# Shaping an antibody against the chaperone NapD

A glutamate sits on one of NapD's beta strands, followed directly by two alanines, so that a long, charged side chain borders a patch of very small ones. This review follows an antibody Fv through successive replacements against that surface and the neighbouring loops and helices. All structures and binding outcomes here are computed by a model, and none is measured.

Target sequence: MSHEQTEDEGYIGCIVGAVVQLKPDTATETGQQLAACAGVEIHGEDEQSRLVITMEAATSKAALKLTEQIQNMDGVLSVTPVYQHCEENQQQDQQGGWKWR

Starting antibody: VH: QVQLLESGGKLVKPGGSLRLSCAASGFTFSDSAMIWIRQAPGKGLEWISYISLLGWEKIYADSLMGRFTISRDNAKNSLYLQMNSLRTEDTAVYYCARVSTEPIGGIPMKTGFKHWGQGTLVTVSS VL: DIVMTQSPLSLPVTPGEPASISCRSSQSLYRRYGPTWFEWYLQKPGQSPQLLIYLVSNRASGVPDRFSGSGSGTDFTLKISRVEAEDAGVYYCMQDTEFPITFGGGTKVEIK

A model of the two together, with the target as the first chain:
Amino acid sequence: MSHEQTEDEGYIGCIVGAVVQLKPDTATETGQQLAACAGVEIHGEDEQSRLVITMEAATSKAALKLTEQIQNMDGVLSVTPVYQHCEENQQQDQQGGWKWR
Amino acid sequence: QVQLLESGGKLVKPGGSLRLSCAASGFTFSDSAMIWIRQAPGKGLEWISYISLLGWEKIYADSLMGRFTISRDNAKNSLYLQMNSLRTEDTAVYYCARVSTEPIGGIPMKTGFKHWGQGTLVTVSS
Amino acid sequence: DIVMTQSPLSLPVTPGEPASISCRSSQSLYRRYGPTWFEWYLQKPGQSPQLLIYLVSNRASGVPDRFSGSGSGTDFTLKISRVEAEDAGVYYCMQDTEFPITFGGGTKVEIK
């Protein structure tokens, strides 16, 4: 697979890698629904109905919201983030910053 | 109304470089992955490259052998293709296209490449 | 790479008659955890391609109901129940189930 992470600076947003545990009895249907979500890519699977996914979102808050939406899907037992990388455009701010988490 | 407009195609000599642009309007550009597809004269469609919504993932056809770079500037609603070390077999009309989504059951689902630009012609010839 | 093979390469059709186009993939497009990303496109003379069918059988918005798609695994079919003059052009199948994205070689539909 010819995947390439950009070396260009300047992209704003978050990418989150996660492990998703699906209910075994509906795993095919749930996995197909998950794979079709905008911003979600499936990168791996195992025989225990676990999927490795990535999620892209414009902000860390949006990434958290997408994670919660996936956790609330019928047939999803858990979503466990395993890595995260965010680039945020820091605006000039009289109060001096932002918080991540 | 969704519109995509490619530009930058022209005659270049083998070994040359060229940058194509695709201007997008009528939708939120950062909500869509984008692709480049080319069509040599009298030939079929060939996928070239993919870029994710925010540019974290870029994928290329192996036939390009690392000579092309896809990029996007979401603040300018623009998609780019940098083409280096051009060869005569790169002669084609180059299209940009949008990976469309539709809400199905309240979830935005991918629905294929509904919106294409008109194409821009790149000719590589001595 | 998944090779997409279309047949026939050329299809002359009388207006009002049905037409059928076949596309065969070199590997199954079934995925346990993902849809079958299989699509049909039409390129009319002098125009950009336009999406007809996505996810094997779903008509894109604005596509007449005389177009239908079906299939699974490696075998896919586009049917036009009553061909009209504006249906002339080159039809392409495409898979996006795995990279690289690949297209069929095209089927030229001509109205006689």

Numbering runs sequentially along each chain shown, with no antibody numbering scheme. Each variant is compared with the parent sequence, meaning the best design up to that point.

## Light-chain CDR-L1

The first variant carries light-chain Y33H. The starting antibody has no reliable placement on NapD, so the tyrosine has no known partners. Predicted affinity is lower with histidine, and the start remains the parent sequence. The variant is also unplaced, leaving no contacts to explain the difference.

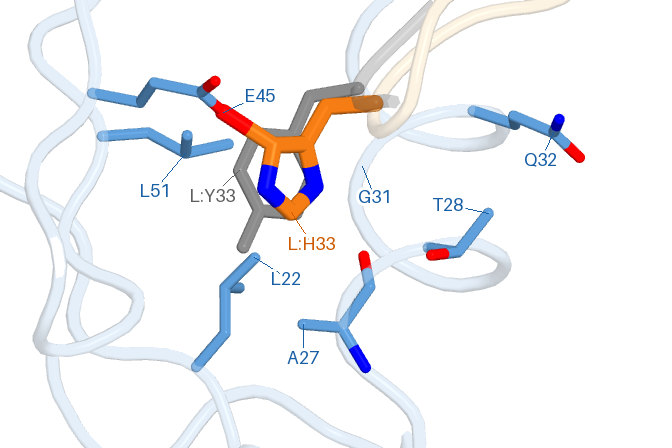
Light-chain Y33H near target A27, T28, G31 and L51, with the old side chain gray, the new one orange and target residues blue. Dashes in these pictures mark polar contacts in a single prediction; only those that persist from model to model count as bonds in the text.

## Heavy-chain CDR-H2 and the target's strands

Heavy-chain L54F replaces a leucine whose partners are likewise undefined. Computed binding goes up, and this variant becomes the parent sequence. The antibody now has a credible pose, with the phenylalanine lying against target E56, A57 and A58 and a backbone hydrogen bond reaching E56. A broad, flat ring probably covers the small alanines better than a branched leucine does.

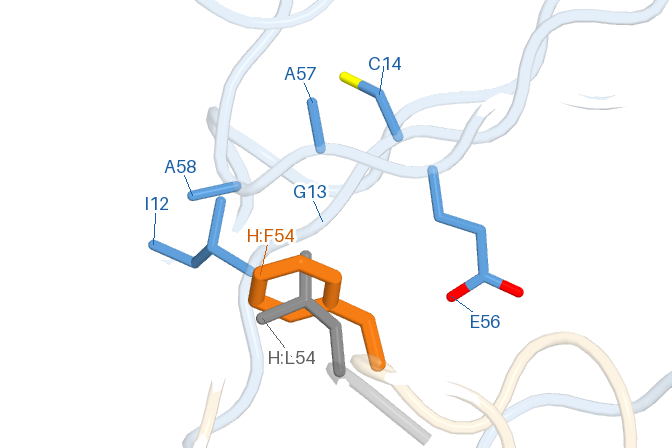
Heavy-chain L54F beside target E56, A57 and A58.

Two residues earlier, heavy-chain S52K replaces a serine that hydrogen-bonds to target E56. The change is predicted to be severely damaging and is dropped. The model can no longer place the antibody with confidence. Although lysine complements a glutamate's charge, it is probably too long for a spot where a short hydroxyl already reaches.

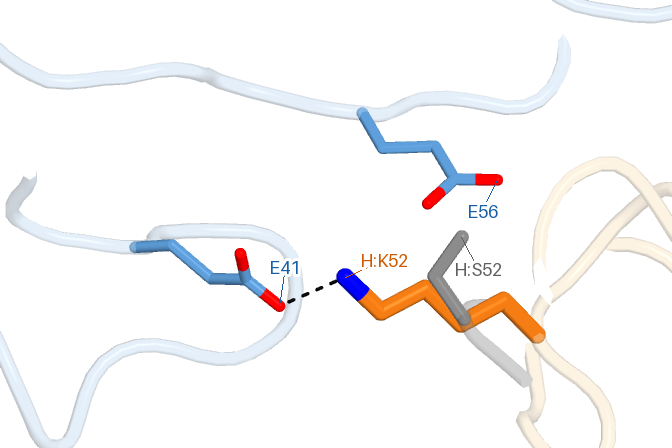
Heavy-chain S52K with target E41 and E56.

Heavy-chain L53Y enlarges a residue that rests on target G39, in a loop. It is predicted to be tolerated, with no real gain, so leucine stays. The tyrosine still lies on G39, while the pose shifts and heavy-chain E57 is no longer close to target E41. Glycine offers mostly backbone to pack against, and either side chain appears adequate to cover it.

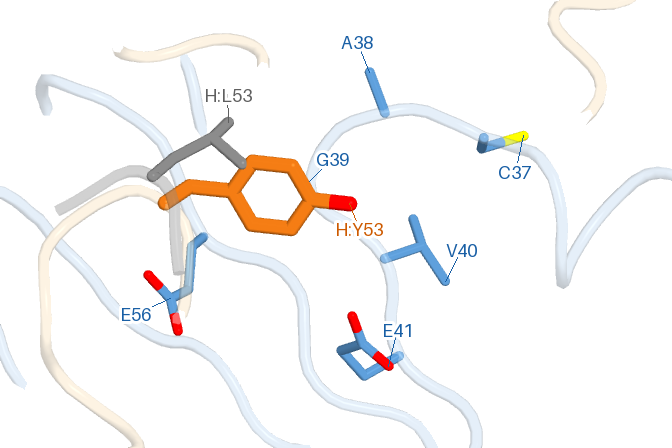
Heavy-chain L53Y near target A38, G39 and V40.

The next replacement is heavy-chain W56F. The tryptophan spreads over target G13, C14, I15, E56 and H85, and also meets H3 and Q5 near NapD's N-terminus, with a backbone hydrogen bond to H3. The modelled interaction gets stronger, and phenylalanine is carried forward. It keeps the main patch, adds target E87 and lets go of H3 and Q5. The smaller ring may fit this partly hydrophobic surface more neatly, and the N-terminal contacts seem dispensable.

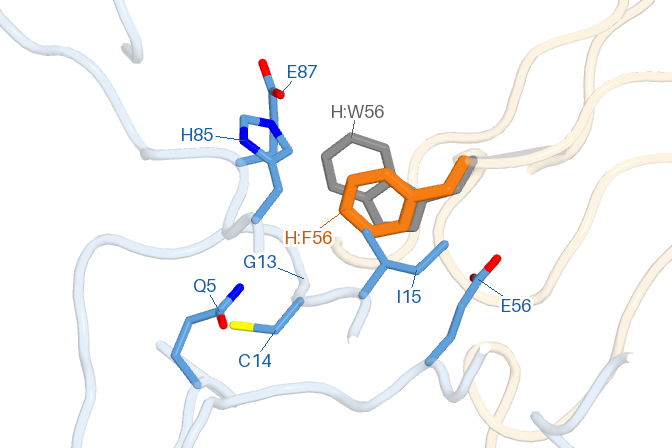
Heavy-chain W56F among target G13, C14, I15, E56, H85 and E87.

Heavy-chain E57R reverses the charge of a glutamate that hydrogen-bonds to target H43 and sits close to the equally negative target E41. Predicted affinity is essentially unchanged, and the replacement is not kept. The arginine packs against E41 and forms a salt bridge with it, but heavy-chain K110 loses its own salt bridge to that residue. Light-chain Y33 also gains target L22 as light-chain P35 leaves A35. Trading one ion pair for another may explain the lack of net benefit.

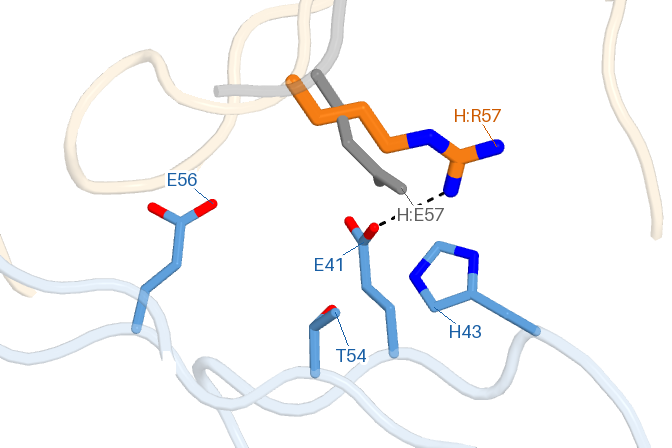
Heavy-chain E57R with target E41 and H43.

## The periphery and the heavy-chain loops

Light-chain A60D alters a CDR-L2 residue with no persistent contact to NapD. This variant outperforms the parent sequence in silico and takes its place. The aspartate makes no lasting contact either. Elsewhere, light-chain R31 gains a backbone hydrogen bond to target Q32 and light-chain R32 settles on T28, while heavy-chain K110 loses a hydrogen bond to the V40 backbone and light-chain P35 leaves A35. Any benefit is presumably indirect, perhaps through the seating of CDR-L1 on the target helix.

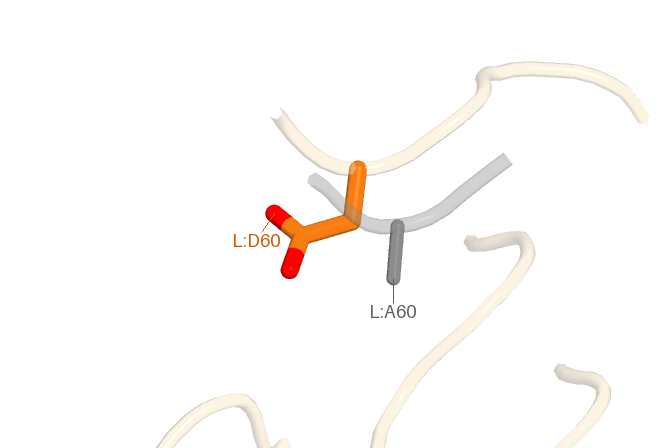
Light-chain A60D, with no target residue close enough to draw.

Heavy-chain E57R now returns together with light-chain T97V. The glutamate still faces target E41, and the threonine, in CDR-L3, has no regular partner on NapD. Computed binding goes up, and both replacements are kept. The arginine again packs and pairs with E41, this time with no contacts lost elsewhere, while the valine stays off the target. Turning repulsion into attraction is a plausible reason, but E57R alone was neutral on the earlier parent sequence, so the credit cannot be assigned.

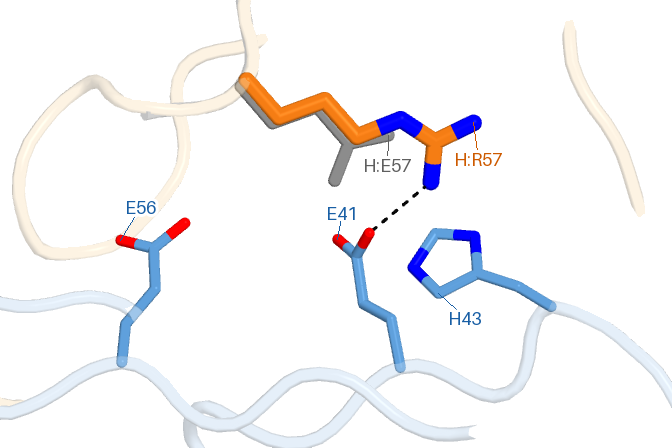
Heavy-chain E57R beside target E41, H43 and E56.

Heavy-chain S100D and light-chain E98Q change CDR-H3 and CDR-L3 at positions that do not consistently touch NapD. The modelled interaction gets much weaker, and the pair is discarded. Neither new residue engages the target, yet CDR-H3 loosens: heavy-chain I107 leaves target Q69, P108 loses its main-chain hydrogen bond with A38, and M109 leaves Q33. Altered charges near the base of the loop may disturb its shape.

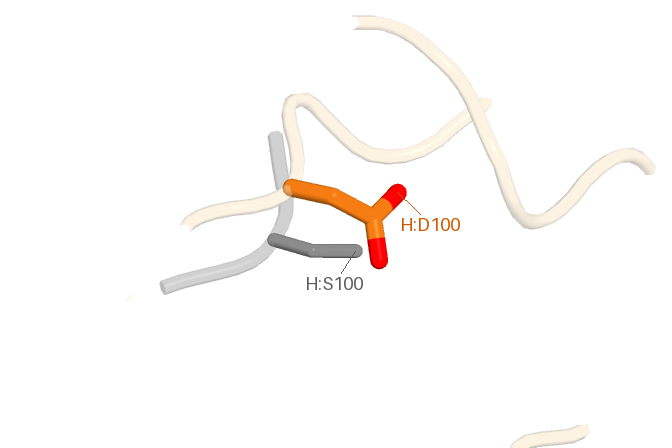
Heavy-chain S100D, with no target residue within drawing range.

The following variant combines heavy-chain F56G and P108L. The phenylalanine covers target G13, C14, I15, E56 and E87, and the proline bonds backbone to backbone with target A38. Predicted affinity is far lower, so both original residues stay. The leucine preserves the A38 bond, but the glycine offers only a backbone hydrogen bond to E56. Heavy-chain F54 also loses target G13 and M109 loses Q33, despite new contacts with target S2, E4 and E56. Removing the ring is the likeliest cause, although losing proline's rigidity could contribute.

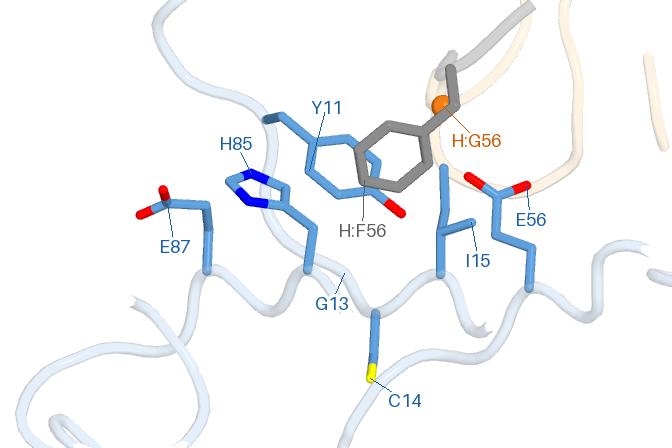
Heavy-chain F56G with target G13, C14, I15, E56 and E87.

Light-chain E98Q is then tested alone, at a position still without a stable target partner. It underperforms in silico and is set aside. The glutamine makes no steady contact, so the interface does not explain the decline. The drop is smaller than with the earlier pair, suggesting that heavy-chain S100D added a penalty there.

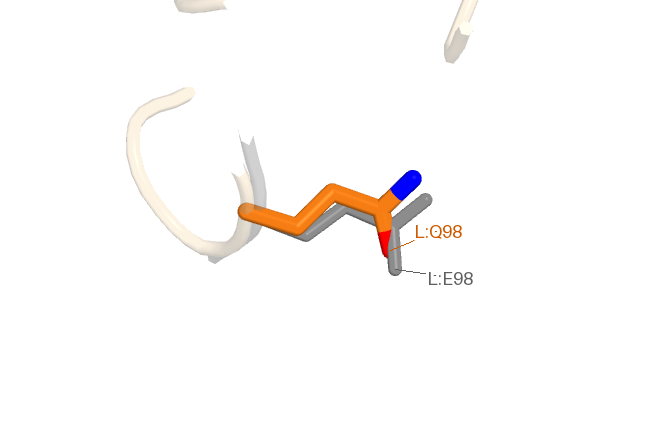
Light-chain E98Q, with no target residue near enough to show.

## CDR-H3, CDR-L1 and the target helix

One variant brings together heavy-chain Y50H, M109K and K110L with light-chain R32N. Heavy-chain Y50 hydrogen-bonds to target E41, and M109 lies on Q33, A36 and C37. Heavy-chain K110 packs against target A36 and A38 and hydrogen-bonds to the backbone of A35 and A36, while light-chain R32 only grazes T28 and Q32. The set is predicted to be highly damaging and is not retained.

In the shifted pose, the histidine keeps the E41 bond, but the new residues at heavy-chain 109 and 110 merely brush the helix, and I107 leaves target C37 and Q69. Light-chain N32 and Y33 form backbone hydrogen bonds to target E45, apparently without compensating. The helix end probably suits the original arrangement, with methionine covering nonpolar residues and lysine bonding to exposed carbonyls, though no replacement is isolated.

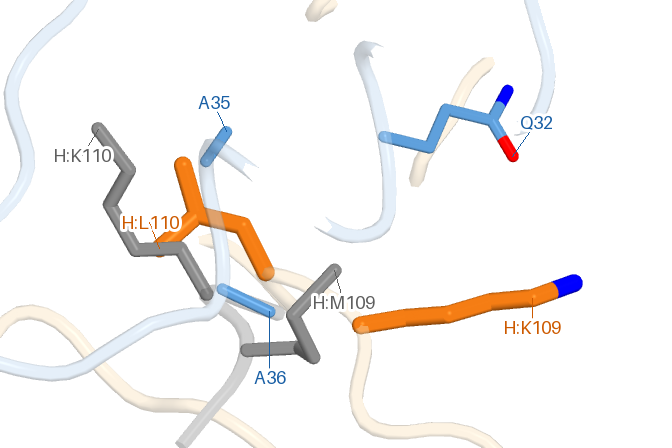
Heavy-chain K110L and M109K near target Q32, A35 and A36, with the parent sequence's structure laid onto the variant's pose.

Another combines heavy-chain V99G and K114Y with light-chain G34S and E98Q. Of the old residues, only light-chain G34 engages NapD, through a backbone hydrogen bond to Q32. The combination is predicted to be advantageous and becomes the parent sequence. The serine keeps that bond, and the other three positions remain off the target. Light-chain R32 gains a hydrogen bond to target T28, while light-chain R31 loses its bond to Q32 and heavy-chain M109 leaves Q33. These small exchanges do not clearly explain the gain. Since E98Q alone was unfavourable, its effect either depends on its neighbours or is outweighed here.

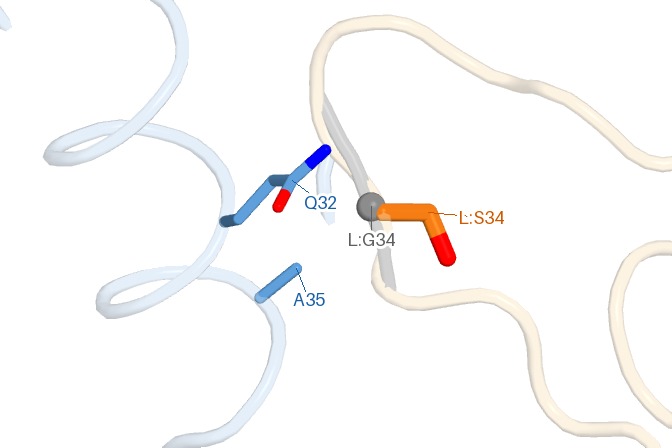
Light-chain G34S beside target Q32 and A35.

Heavy-chain F54I, G55L and G105R come next, with light-chain Y33W. Heavy-chain F54 covers target G13, E56, A57 and A58 and has a backbone bond to E56, while G55 and G105 just brush E56 and Q69 respectively. Light-chain Y33 nestles among target A27, T28, G31, E45 and L51. Computed binding goes down sharply, and none of these is adopted.

The pose moves. The tryptophan adds target L22, I42 and a hydrogen bond to E45, and the leucine packs against I15 and E56, but the arginine finds no partner and the isoleucine retains only packing on E56 and A57. Heavy-chain Y50 and S52 lose their hydrogen bonds to target E41 and E56, and L53 leaves G39. Disruption of CDR-H2 probably outweighs the added light-chain contacts.

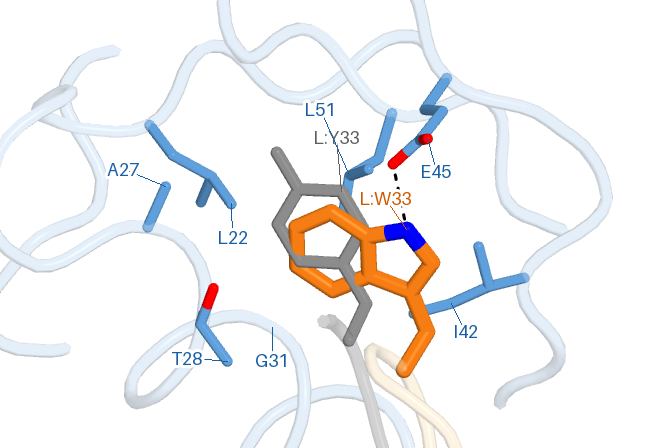
Light-chain Y33W among target L22, A27, T28, G31, I42, E45 and L51.

Heavy-chain G105Y and M109A are combined with light-chain R31L and R32Q. Heavy-chain G105 skims target Q69, and M109 covers A36 and C37. Light-chain R31 lightly meets target Q32, while R32 packs against T28, hydrogen-bonds to it and has a backbone bond to Q32. The variant underperforms badly in silico, leaving the parent sequence in place.

The tyrosine, alanine and glutamine make only glancing contact in the altered pose, and the leucine has no steady partner. Heavy-chain I107 loses target C37 and Q69, and P108 loses its bond to A38. Despite some new packing elsewhere, weakening both loops' hold on the helix region is a likely cause.

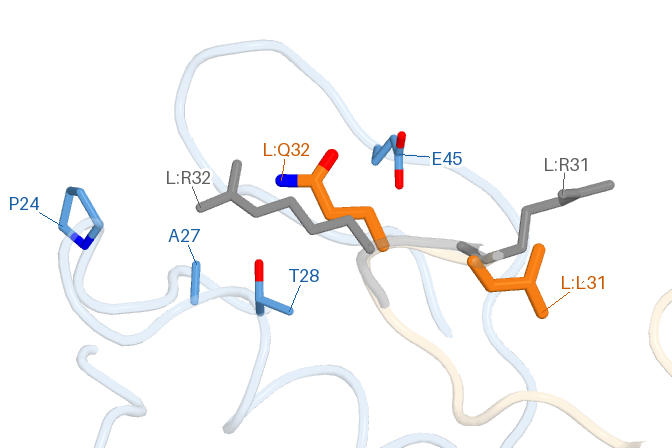
Light-chain R32Q and R31L near target A27, T28 and E45.

## The alanine patch beside target E56

Heavy-chain F54Y adds a hydroxyl to the ring covering target G13, E56, A57 and A58. Predicted affinity stays about level, and phenylalanine remains. Tyrosine reproduces the packing and the backbone bond to E56, while heavy-chain F56 picks up target H85. The ring seems to be what matters, with the hydroxyl adding little.

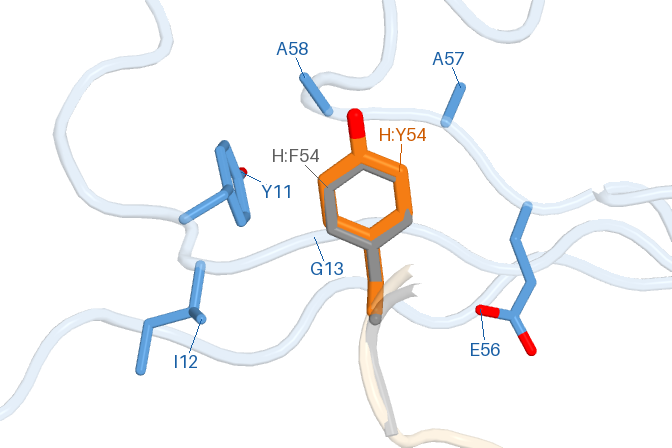
Heavy-chain F54Y with target G13, E56, A57 and A58.

Heavy-chain F54D puts a short, acidic side chain on the same patch. The modelled interaction gets far weaker, and the replacement is rejected. No dependable pose remains. Aspartate removes the aromatic surface and would bring negative charge close to target E56, and both effects plausibly contribute.

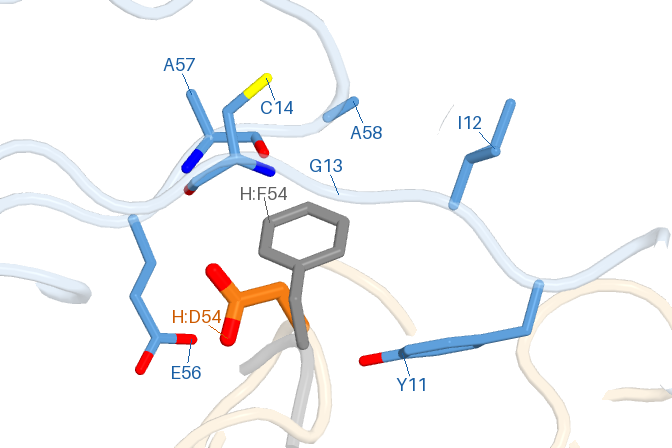
Heavy-chain F54D near target G13, E56, A57 and A58, with the variant laid onto the parent sequence's pose.

## What the predictions favor on NapD

The best design carries heavy-chain L54F, W56F, E57R, V99G and K114Y, with light-chain G34S, A60D, T97V and E98Q. Its predicted binding is far better than the start's, and its interface is modelled with confidence.

Final antibody: VH: QVQLLESGGKLVKPGGSLRLSCAASGFTFSDSAMIWIRQAPGKGLEWISYISLFGFRKIYADSLMGRFTISRDNAKNSLYLQMNSLRTEDTAVYYCARGSTEPIGGIPMKTGFYHWGQGTLVTVSS VL: DIVMTQSPLSLPVTPGEPASISCRSSQSLYRRYSPTWFEWYLQKPGQSPQLLIYLVSNRDSGVPDRFSGSGSGTDFTLKISRVEAEDAGVYYCMQDVQFPITFGGGTKVEIK

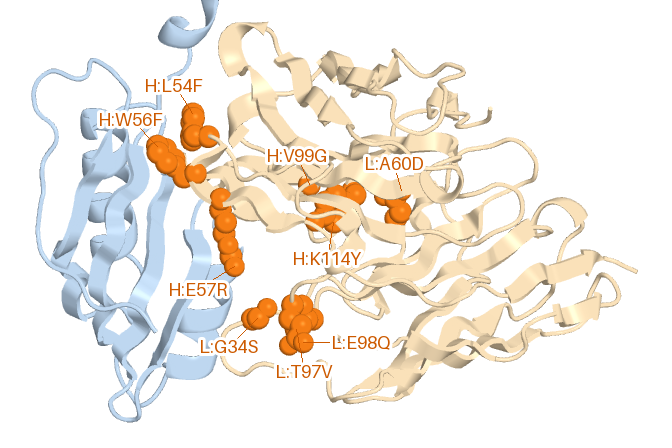
The final complex, with NapD pale blue, the antibody pale orange and side chains that differ from the start as orange spheres.

The clearest preferences lie in CDR-H2. The predictions favor phenylalanine or tyrosine at heavy-chain 54, over target E56, A57 and A58, and phenylalanine at heavy-chain 56, over G13, C14 and I15. Target E56 suits the short hydroxyl of heavy-chain S52. Target E41 is met by heavy-chain Y50 and R57, although the arginine's predicted benefit appears only in combination. Heavy-chain 53 accepts leucine or tyrosine.

At the helix end and adjoining loop, the favored design keeps nonpolar heavy-chain I107 and M109 against target C37, with P108 and K110 bonding to the target backbone. Light-chain R32, Y33, S34, P35 and W37 follow the helix from target A27 to A36. Support for these choices is less direct, coming mostly from the modelled contacts and combined replacements.

The predictions argue against lysine at heavy-chain 52, aspartate at heavy-chain 54 and histidine at light-chain 33. They also disfavor combinations that strip the ring from heavy-chain 56 or pull CDR-H3 away from target C37, A38 and Q69. Positions off the interface can move computed binding in either direction, so each needs judging in the sequence that will carry it.